# Editing an antibody Fv against NifW

The target was the nitrogenase-stabilizing/protective protein NifW from Gammaproteobacteria, possibly a single domain of it.

Target sequence: MEQALDYFEIGYESKFINEHRSQIVKRFNGNLILAKPDDWFAARRTLKNAYCKVQRSQFTKETRQACRGCTTCQRC

Starting Fv (heavy chain H: and light chain L:, each numbered sequentially): VH: QVQLVQSGAEVKKPGASVKVSCKASGYLFDFQHIHWVRQAPGQGLEWMGWIYPVTGKTNFAQIFQGRVTLTRDTSISTAYMDLNRLKSDDTAVYYCARLYESRSPRKRGGLDVWGAGTTVTVSS VL: DIQMTQSPSSLSASVGDRVTITCQASQDISSYLNWYQQQPGKAPKLLIYDATSLQTGVPSRFSGSGSGTDFTFTISSLQPEDIGTYYCQQSYDLYTFGGGTKLEIK

The two are predicted to dock like this:
Amino acid sequence: MEQALDYFEIGYESKFINEHRSQIVKRFNGNLILAKPDDWFAARRTLKNAYCKVQRSQFTKETRQACRGCTTCQRC
Amino acid sequence: QVQLVQSGAEVKKPGASVKVSCKASGYLFDFQHIHWVRQAPGQGLEWMGWIYPVTGKTNFAQIFQGRVTLTRDTSISTAYMDLNRLKSDDTAVYYCARLYESRSPRKRGGLDVWGAGTTVTVSS
Amino acid sequence: DIQMTQSPSSLSASVGDRVTITCQASQDISSYLNWYQQQPGKAPKLLIYDATSLQTGVPSRFSGSGSGTDFTFTISSLQPEDIGTYYCQQSYDLYTFGGGTKLEIK
């Protein structure tokens, strides 16, 4: 996972990868089936979307109340 | 170091099939296209097709449609080219090559790393 | 499929000469053209990609120009090690090669 994120120049936190690796891989594989990328940009977008989706779901689970009224919540 | 290692020479009879392997090392195999190019004795380069390892998506030159199959095994970083119904004019050196993926949306890369080639001889 | 017409099919030149090879596409291919060198008994080597971009480690005497349908490859001062066959390749659709140009040293 980390090698792929590095190859695609996608920023990540190692702690987040260690905690959510299987979920990110599962979403990426599903997104590959739907998007069918065939160049660096399309493949990068597919991985970035999977990573950011898992990241957003972590906010929803744990800090949803804290983030709802805030326009400064960062996305990937 | 980036390397593509191809399987050894093959001698076949007309009507047979051949399968050539191309093992990659030193880079992330899944996300760079592998192209197959052949060269008959004394002739020019002929593009056969490509495979994108992460998805298994392929594309072929029209003259090879229905005769060539491109596959891969991402667990061992290996691409395969299968050519069936061999004829004597299929005698050639078969190369695998890696496509360098451009990081600019307006540019496209070329075949920057090549295998040493696999000689396939088709004789009666 | 896009046809690539490469000229000349062969040429002979002296060390120090300027060498020019042309490639013509059957349709507009933008800048999506690569140039390769193949020395006898060896696999092809990428010299230029995207019409004008010099591959890492390739000497600056090699250059490419053109866009659309007409492309030119130039060796500014021919060296003895430049012997071989040169191929253009379109990368717009289906990656078709030109017929090649055999370069000999006088």
């Amino acid at each position: 996972m980390e090698q792929a994120l590095d190859y695609f120049e996608i920023g990540y936190e190692s702690k987040f990868i260690n905690e959510h690796r299987s979920q990110i891989v599962k979403r990426f594989n599903g997104n590959l089936i739907l998007a069918k990328p065939d160049d660096w940009f399309a493949a990068r977008r597919t991985l970035k979307n999977a990573y950011c989706k898992v990241q957003r779901s972590q906010f929803t689970k744990e800090t949803r109340q804290a983030c709802r009224g805030c326009t400064t919540c960062q996305r990937c | 170091q980036v390397q593509l290692v191809q399987s050894g020479a093959e001698v076949k009879k007309p009507g047979a099939s051949v399968k050539v392997s191309c093992k990659a090392s030193g880079y992330l195999f899944d996300f760079q296209h592998i192209h197959w190019v052949r060269q008959a004795p004394g002739q020019g380069l002929e593009w056969m097709g490509w495979i994108y390892p992460v998805t298994g998506k392929t594309n072929f030159a029209q003259i090879f449609q229905g005769r060539v199959t491109l596959t891969r095994d991402t667990s061992i970083s290996t691409a395969y080219m299968d050519l069936n119904r061999l004829k004597s004019d299929d005698t050639a050196v078969y190369y695998c090559a890696r496509l360098y993926e451009s990081r600019s949306p307006r540019k496209r890369g070329g075949l920057d790393v090549w295998g040493a080639g696999t000689t396939v001889t088709v004789s009666s | 499929d896009i046809q690539m017409t490469q000229s000349p099919s062969s040429l002979s030149a002296s060390v120090g000469d300027r060498v020019t090879i042309t490639c013509q596409a059957s349709q507009d291919i933008s800048s999506y053209l690569n140039w390769y060198q193949q020395q006898p008994g060896k696999a092809p080597k990428l010299l230029i990609y995207d019409a004008t971009s010099l591959q890492t480690g390739v000497p600056s005497r090699f250059s490419g120009s053109g866009s659309g349908t007409d492309f030119t490859f130039t060796i500014s001062s021919l060296q003895p090690e430049d012997i071989g066959t040169y191929y253009c390749q379109q990368s717009y659709d289906l990656y078709t090669f030109g017929g090649g140009t055999k370069l000999e040293i006088k």

All structures and binding changes described here were computed by a model, not measured.

## Trial 1: H:R103Q

For H:R103Q, the model expected binding to fall. In the starting design, this CDR-H3 arginine formed a salt bridge with target E9 and lay against target W40. The variant could not be placed reliably, so its contacts were unknown. Glutamine is shorter and uncharged, and losing the charge pair was a plausible cause. The starting design remained the incumbent.

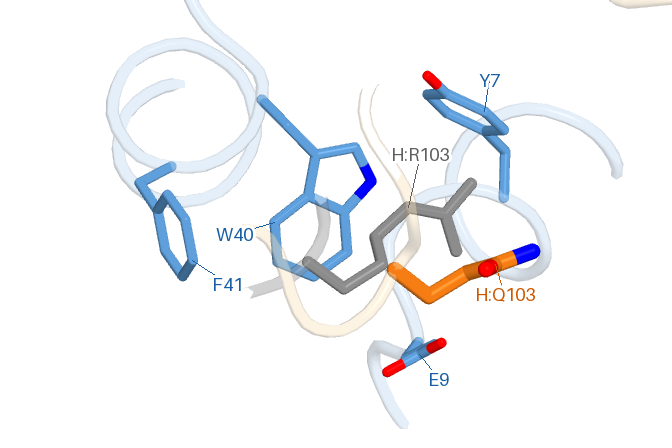
H:R103Q laid onto the earlier pose near target Y7, E9, W40 and F41, with the old side chain gray, the new one orange and target residues blue. Dashes in these pictures mark polar contacts in a single prediction; the discussion ignores those that don't recur across predictions.

## Trial 2: H:Y52R and H:S104A

Together, H:Y52R and H:S104A greatly weakened predicted binding. H:Y52 in CDR-H2 had rested against target loop residues P37 and D38, while H:S104 in CDR-H3 only grazed target F41. The model found no dependable arrangement for the variant. The tyrosine had more contact to lose, but this pair alone could not assign the blame. Neither edit was kept.

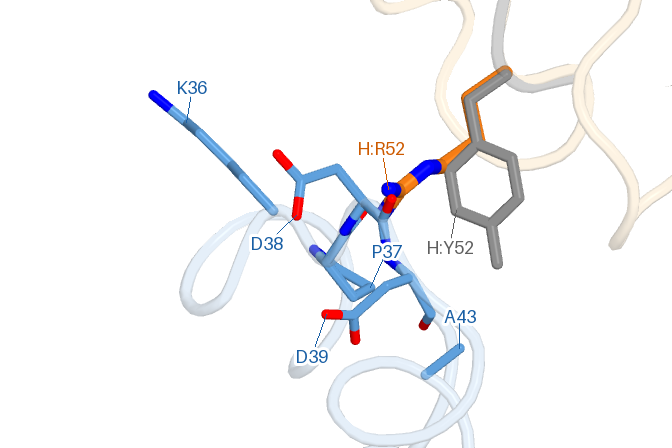
H:Y52R laid onto the earlier pose, beside target K36, P37, D38, D39 and A43.

## Trial 3: H:L28A

With H:L28A introduced, the prediction was much looser binding. This CDR-H1 leucine had leaned on Q3 and Y7 in the target's N-terminal helix. Alanine's methyl group probably could not reach far enough to cover that surface, although the modelled complex was too uncertain to show it. The leucine stayed.

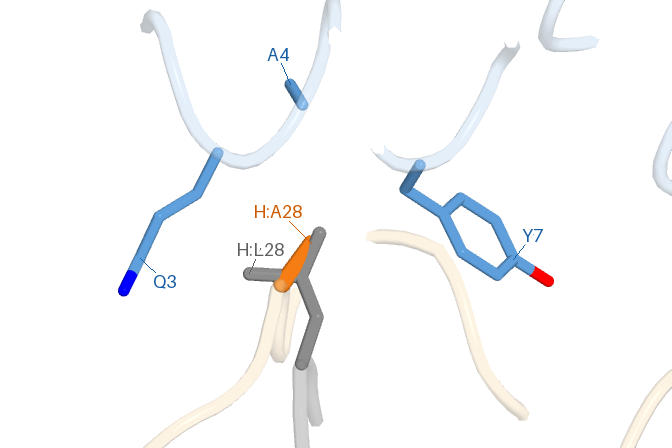
H:L28A with target Q3, A4 and Y7.

## Trial 4: H:F31I and H:Q32W

The computed consequence of H:F31I with H:Q32W was a large loss in complex formation. H:F31 in CDR-H1 had sat among target A4, Y7, F8 and F28, a largely aromatic patch well suited to a phenyl ring. Its neighbor H:Q32 had touched target Y7.

No credible binding mode emerged. Isoleucine is hydrophobic but lacks a flat face, and tryptophan needs far more room than glutamine, so either could have spoiled the fit. Both were dropped.

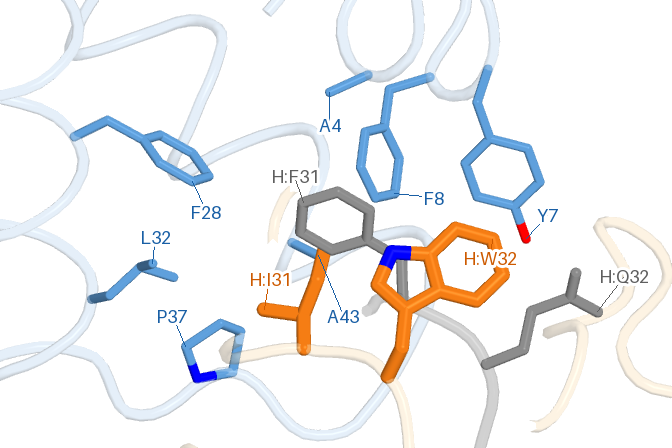
H:F31I and H:Q32W among target A4, Y7, F8, F28, L32, P37 and A43.

## Trial 5: H:Y52D and H:K57R

In silico, H:Y52D with H:K57R sharply lowered affinity. Both CDR-H2 positions had faced the same target loop, with H:Y52 against P37 and D38 and H:K57 salt-bridged to D38. The variant's position on the target was unresolved. Arginine could in principle have preserved the bridge, whereas aspartate removed a ring and brought negative charge toward an acidic loop. The edits were not separated here, and the incumbent stood.

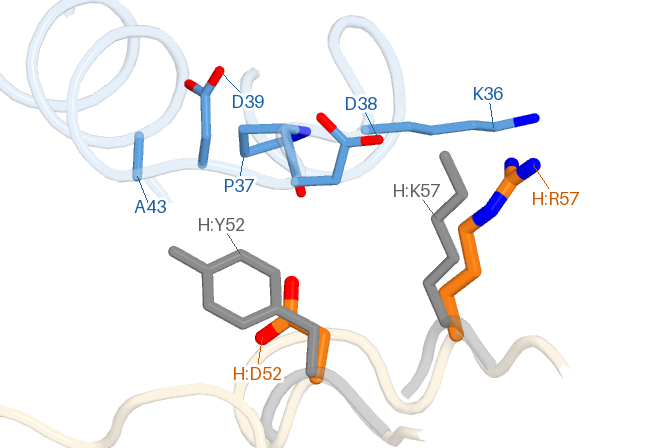
H:Y52D and H:K57R laid onto the earlier pose, near target K36, P37, D38, D39 and A43.

## Trial 6: H:Y52K and H:S102A

H:Y52K was paired with H:S102A, and predicted affinity worsened greatly. H:S102 in CDR-H3 had only brushed target W40 and F41, and the model could not settle on a complex for the variant. Lysine might look like a partner for target D38, but a flexible chain is a poor substitute for a ring against target P37. That explanation remained tentative with the serine also changed. The pair was discarded.

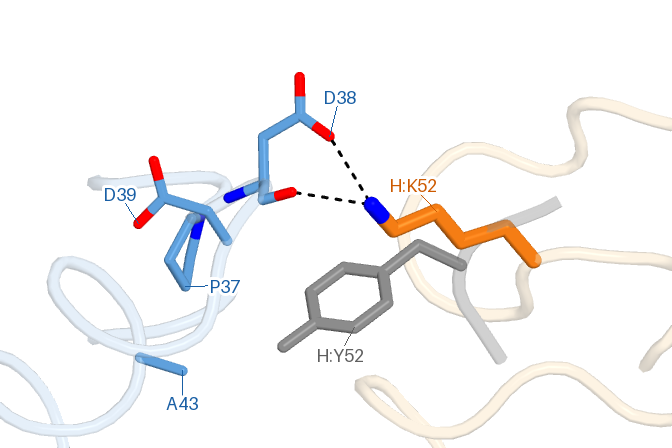
H:Y52K beside target P37, D38, D39 and A43.

## Trial 7: H:L28V and H:Y52H

For H:L28V with H:Y52H, the model expected binding to fall steeply. Valine kept the hydrophobic character but shortened the reach toward target Q3 and Y7. Histidine kept a ring for target P37 and D38, though a smaller and more polar one. With no trustworthy structure, it was unclear whether one or both had cost contact, and neither was carried forward.

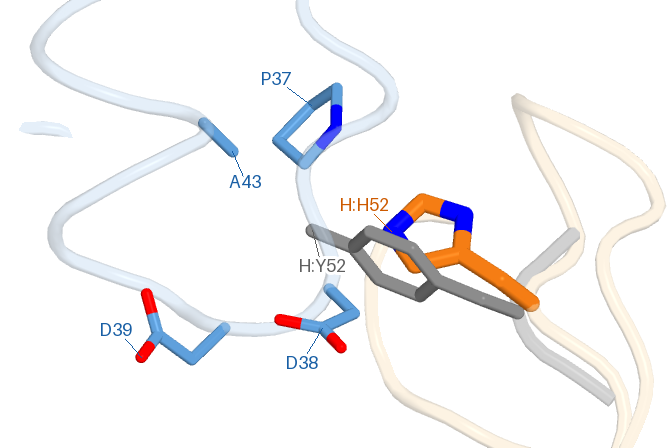
H:Y52H laid onto the earlier pose, next to target P37, D38, D39 and A43.

## Trial 8: H:Y52R

On its own, H:Y52R severely weakened predicted binding. The tyrosine's contacts with target P37 and D38 gave way to an uncertain placement. This edit was therefore enough to produce a loss like that in trial 2, without H:S104A. Positive charge near the acidic loop apparently could not make up for the tyrosine, which was retained.

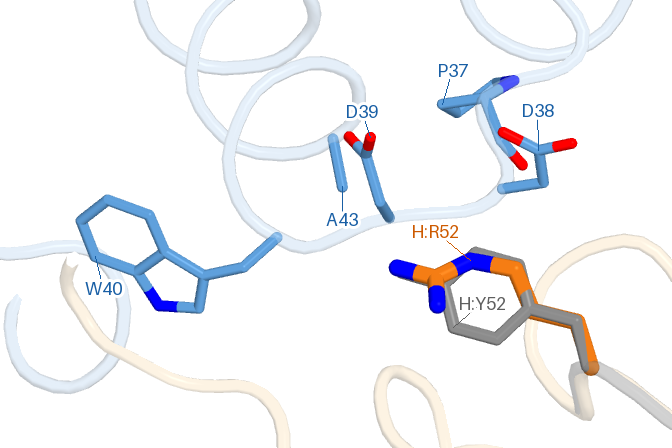
H:Y52R laid onto the earlier pose, with target P37, D38, D39, W40 and A43.

## Trial 9: H:Y52R and H:P105E

Introducing H:Y52R with H:P105E gave far looser binding in the model. H:P105 in CDR-H3 had lain against target F41, and glutamate replaced its rigid, nonpolar ring with a flexible, charged chain. Again no reliable complex formed. Since H:Y52R alone had already caused a large loss, the trial showed only that H:P105E did not rescue it. The incumbent was unchanged.

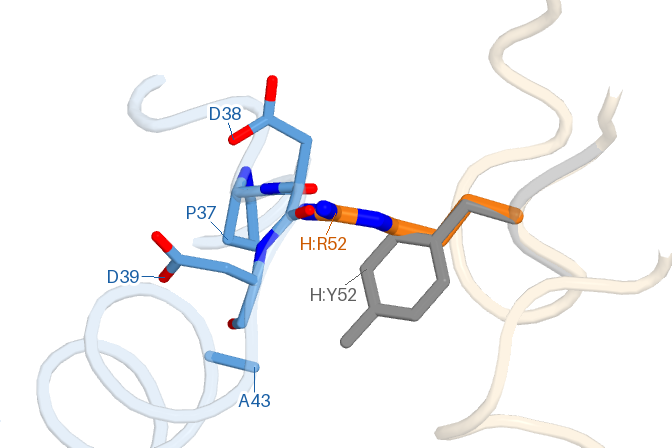
H:Y52R laid onto the earlier pose, facing target P37, D38, D39 and A43.

## Trial 10: H:F31S and H:S102L

For H:F31S with H:S102L, the predicted result was a large loss of binding. Serine left little to fill the patch formed by target A4, Y7, F8 and F28. Leucine added bulk where H:S102 had skimmed target W40 and F41. The variant's contacts could not be established. Removing the phenyl ring seemed the likelier cause, but it was not isolated, and both edits were set aside.

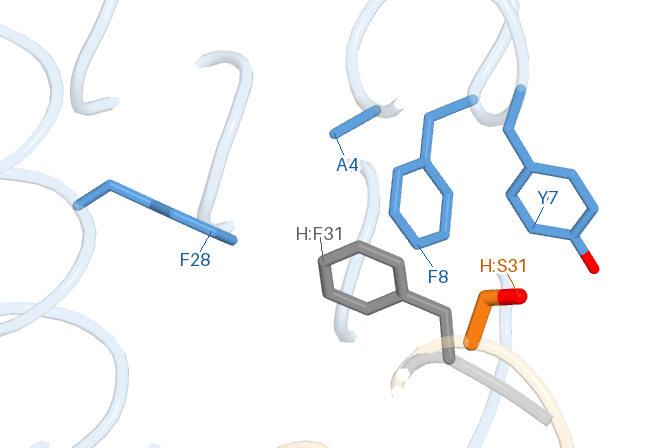
H:F31S with target A4, Y7, F8 and F28.

## Trial 11: H:S104T and H:K107R

In silico, H:S104T with H:K107R raised affinity. Neither CDR-H3 residue did much directly. H:S104 had grazed target F41, and the threonine lightly touched both W40 and F41. Position H:107 had no persistent target contact as either lysine or arginine.

The larger changes were nearby. H:R106 gained a salt bridge with target D38 and a hydrogen bond to its backbone, and H:R103 added close contact with target E9. Meanwhile H:H33 lost its hydrogen bond to the D38 backbone, and H:E101 lost its contact and hydrogen bond with target W40. The pair may have shifted CDR-H3 so that its arginines met the target's acidic residues better, though neither edit could be credited alone. This variant became the incumbent.

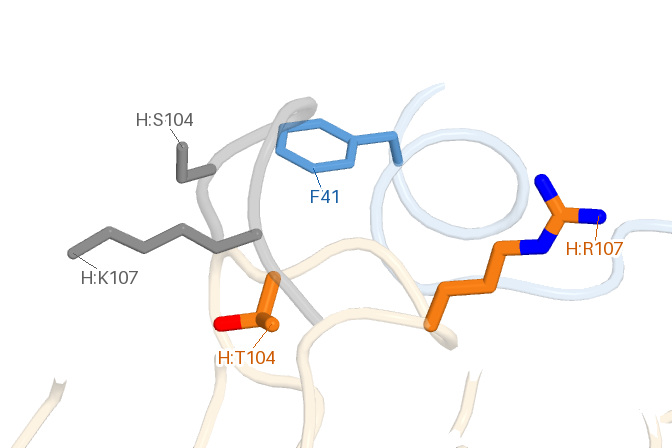
H:S104T and H:K107R with target F41, the old binder laid onto the new pose.

## Trial 12: H:Q32N

H:Q32N was tested, and predicted affinity worsened. The glutamine had rested against target Y7, which asparagine, one methylene shorter, scarcely reached. H:R103 also lost its close packing with target E9. Elsewhere, H:Y100 met target Y7, H:K57 moved against target D38, and H:H33 regained its hydrogen bond to the D38 backbone, but these gains evidently did not compensate. Glutamine's length appeared to suit the position, and it was kept.

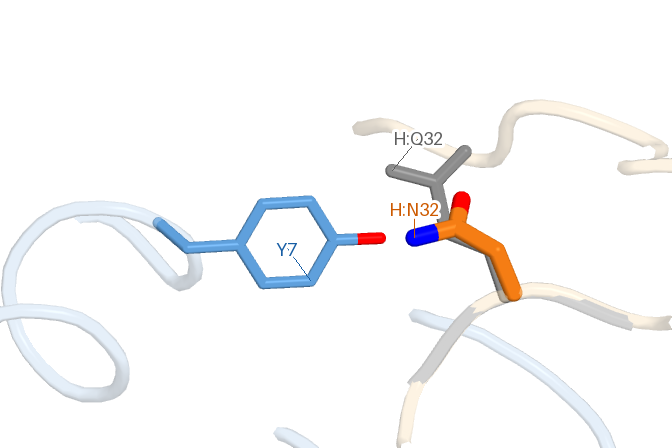
H:Q32N beside target Y7.

## Trial 13: H:Y52D

For H:Y52D alone, the model expected a steep fall in binding. The contacts with target P37 and D38 were replaced by no well-defined complex. Repulsion from target D38 and D39 may have contributed, but positively charged arginine had also fared badly, so loss of the tyrosine itself was the simpler explanation. The incumbent held.

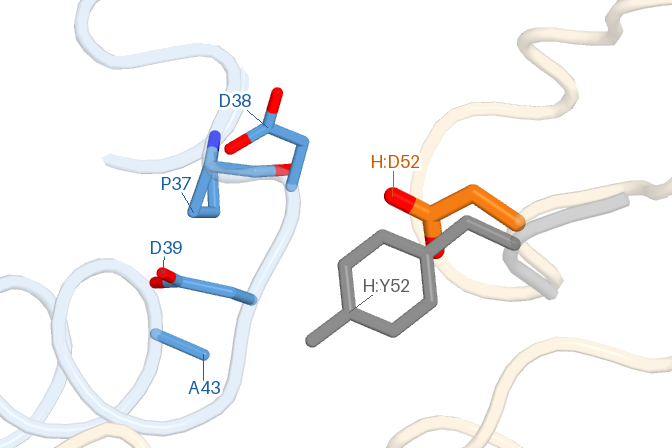
H:Y52D laid onto the earlier pose, near target P37, D38, D39 and A43.

## Trial 14: H:R103M and H:R106K

The combination of H:R103M and H:R106K greatly weakened predicted binding. H:M103 lay against target W40, F41 and R44 and hydrogen-bonded to target E9 through its own backbone, but the salt bridge was gone. H:K106 rested on target F41, giving up the arginine's salt bridge and hydrogen bond with target D38.

H:P105 also left target F41. New hydrogen bonds linked H:Q32 to target Y7, H:H33 to the target's D38 backbone and H:Y52 to its D39 backbone. The result suggested that the lost charge pairs mattered more than these additions, although their separate costs were unknown. Both arginines stayed.

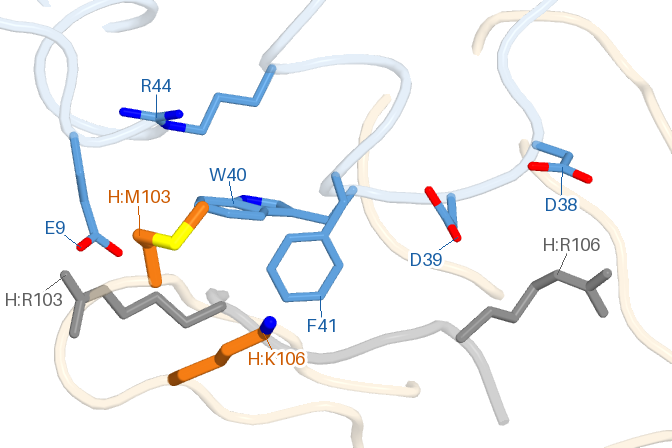
H:R103M and H:R106K among target E9, D38, D39, W40, F41 and R44.

## Trial 15: H:T55I

With H:T55I introduced, the model predicted tighter binding. The CDR-H2 threonine had contacted only target P37, while isoleucine reached L32 and K36 as well. It keeps threonine's branched shape but trades the hydroxyl for an ethyl group, which probably suited the nonpolar surface offered by a leucine, a proline and the carbon chain of a lysine. H:R103 lost its close packing with target E9, yet the balance was favorable. H:T55I joined H:S104T and H:K107R in the incumbent.

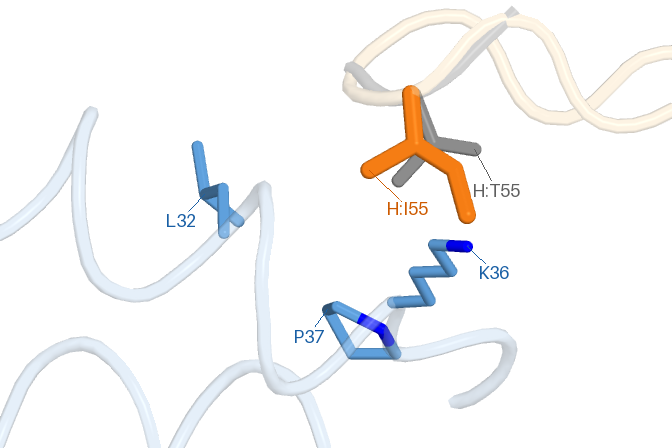
H:T55I with target L32, K36 and P37.

## Trial 16: H:Y52F

The computed effect of H:Y52F on complex formation was a large loss. Phenylalanine preserved the ring that had met target P37 and D38, yet the model could no longer place the binder with any certainty. The hydroxyl thus seemed to matter too. The incumbent's contacts did not explain why, since they included no hydrogen bond from this tyrosine to the target. The edit was rejected.

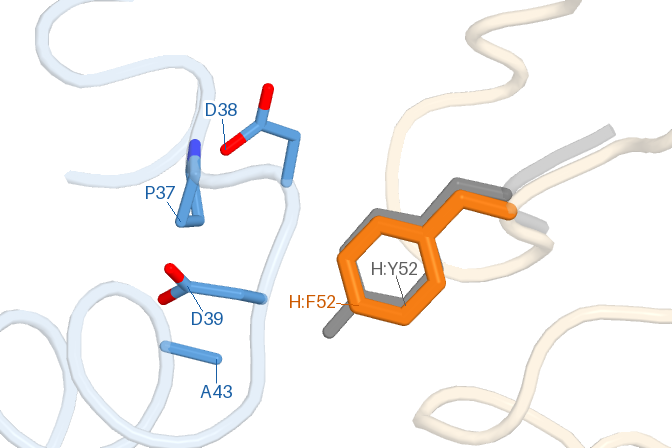
H:Y52F beside target P37, D38, D39 and A43.

## Trial 17: H:V54T

In silico, H:V54T lowered affinity sharply. Threonine still touched target L32, as the CDR-H2 valine had, but neighboring H:I55 lost its own contact with L32. H:L28 picked up target A4. Valine and threonine are nearly the same shape, so the likely cost was a hydroxyl placed in a hydrophobic cluster. The valine was retained.

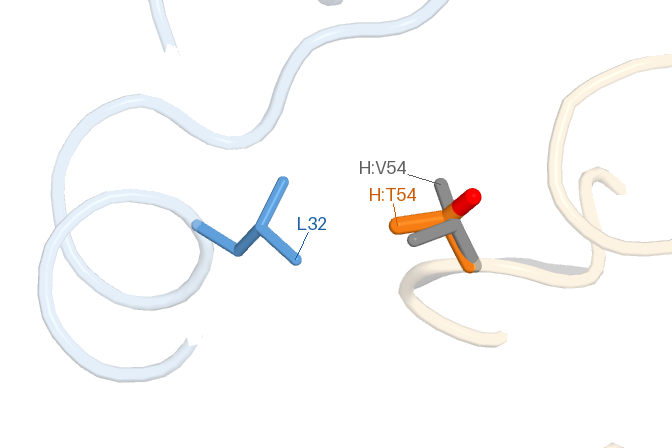
H:V54T with target L32.

## Trial 18: H:F31I and H:Y52W

H:F31I was combined with H:Y52W, and predicted affinity worsened greatly. In the incumbent, H:F31 nestled among target Y7, F8 and F28, and H:Y52 lay against target P37 and D38. The variant yielded no convincing complex. One site lost its aromatic ring and the other received a bulkier one, so either could have been responsible. Neither edit was adopted.

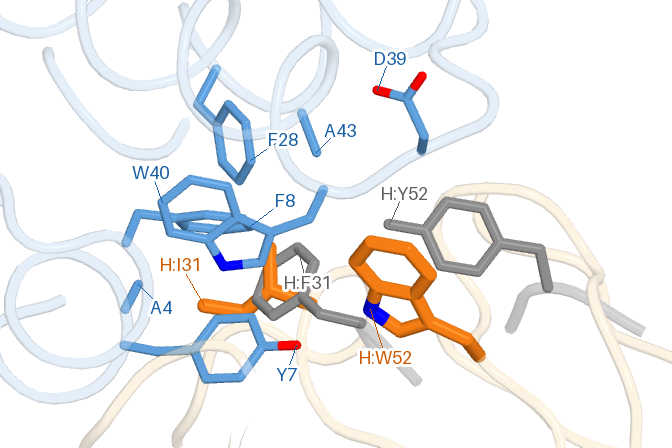
H:F31I and H:Y52W with target A4, Y7, F8, F28, D39, W40 and A43.

## The resulting design

The best design overall was the incumbent from trial 15, carrying H:T55I, H:S104T and H:K107R. It was predicted to bind far better than the start, with moderate confidence in the modelled interface.

Final sequence: VH: QVQLVQSGAEVKKPGASVKVSCKASGYLFDFQHIHWVRQAPGQGLEWMGWIYPVIGKTNFAQIFQGRVTLTRDTSISTAYMDLNRLKSDDTAVYYCARLYESRTPRRRGGLDVWGAGTTVTVSS VL: DIQMTQSPSSLSASVGDRVTITCQASQDISSYLNWYQQQPGKAPKLLIYDATSLQTGVPSRFSGSGSGTDFTFTISSLQPEDIGTYYCQQSYDLYTFGGGTKLEIK

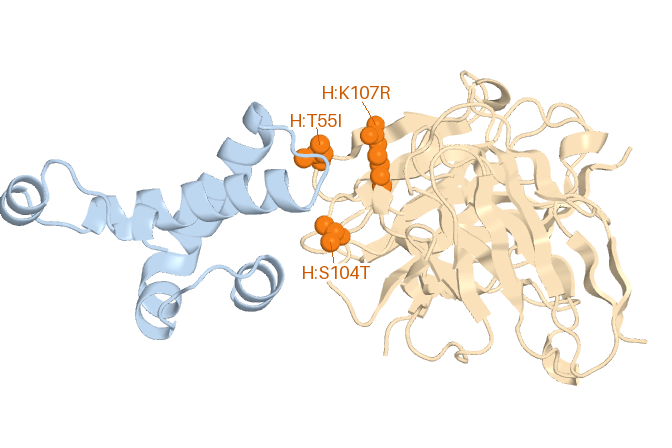
The whole final complex, with the target pale blue, the binder pale orange and side chains that differ from the start as orange spheres.

## What the predictions favored against NifW

The heavy chain carried the modelled interface. At the target's N-terminal helix, the predictions favored a full-length leucine at H:28 against Q3 and Y7, and phenylalanine at H:31 among Y7, F8 and F28, although H:F31 was only ever changed alongside another residue. Glutamine was preferred to asparagine at H:32, and the backbone of H:E101 hydrogen-bonded to target Y7.

Around target L32, K36 and P37, they favored branched hydrophobic side chains, with valine at H:54 and isoleucine at H:55. Beside target P37 and D38, they favored tyrosine specifically at H:52. Every variant that replaced it did much worse, even with phenylalanine.

The target's acidic residues were best met by positive charges, with H:K57 and H:R106 pairing with D38 and H:R103 with E9. H:R103 also lay against target W40 and F41, though close to the like charge of target R44. H:T104 and H:R107 were favored as a pair, probably through an indirect effect on CDR-H3.

The changes to avoid, by these predictions, were shortening the CDR-H1 side chains that met the target, putting polar groups next to target L32, replacing H:Y52, and trading the CDR-H3 salt bridges for extra packing.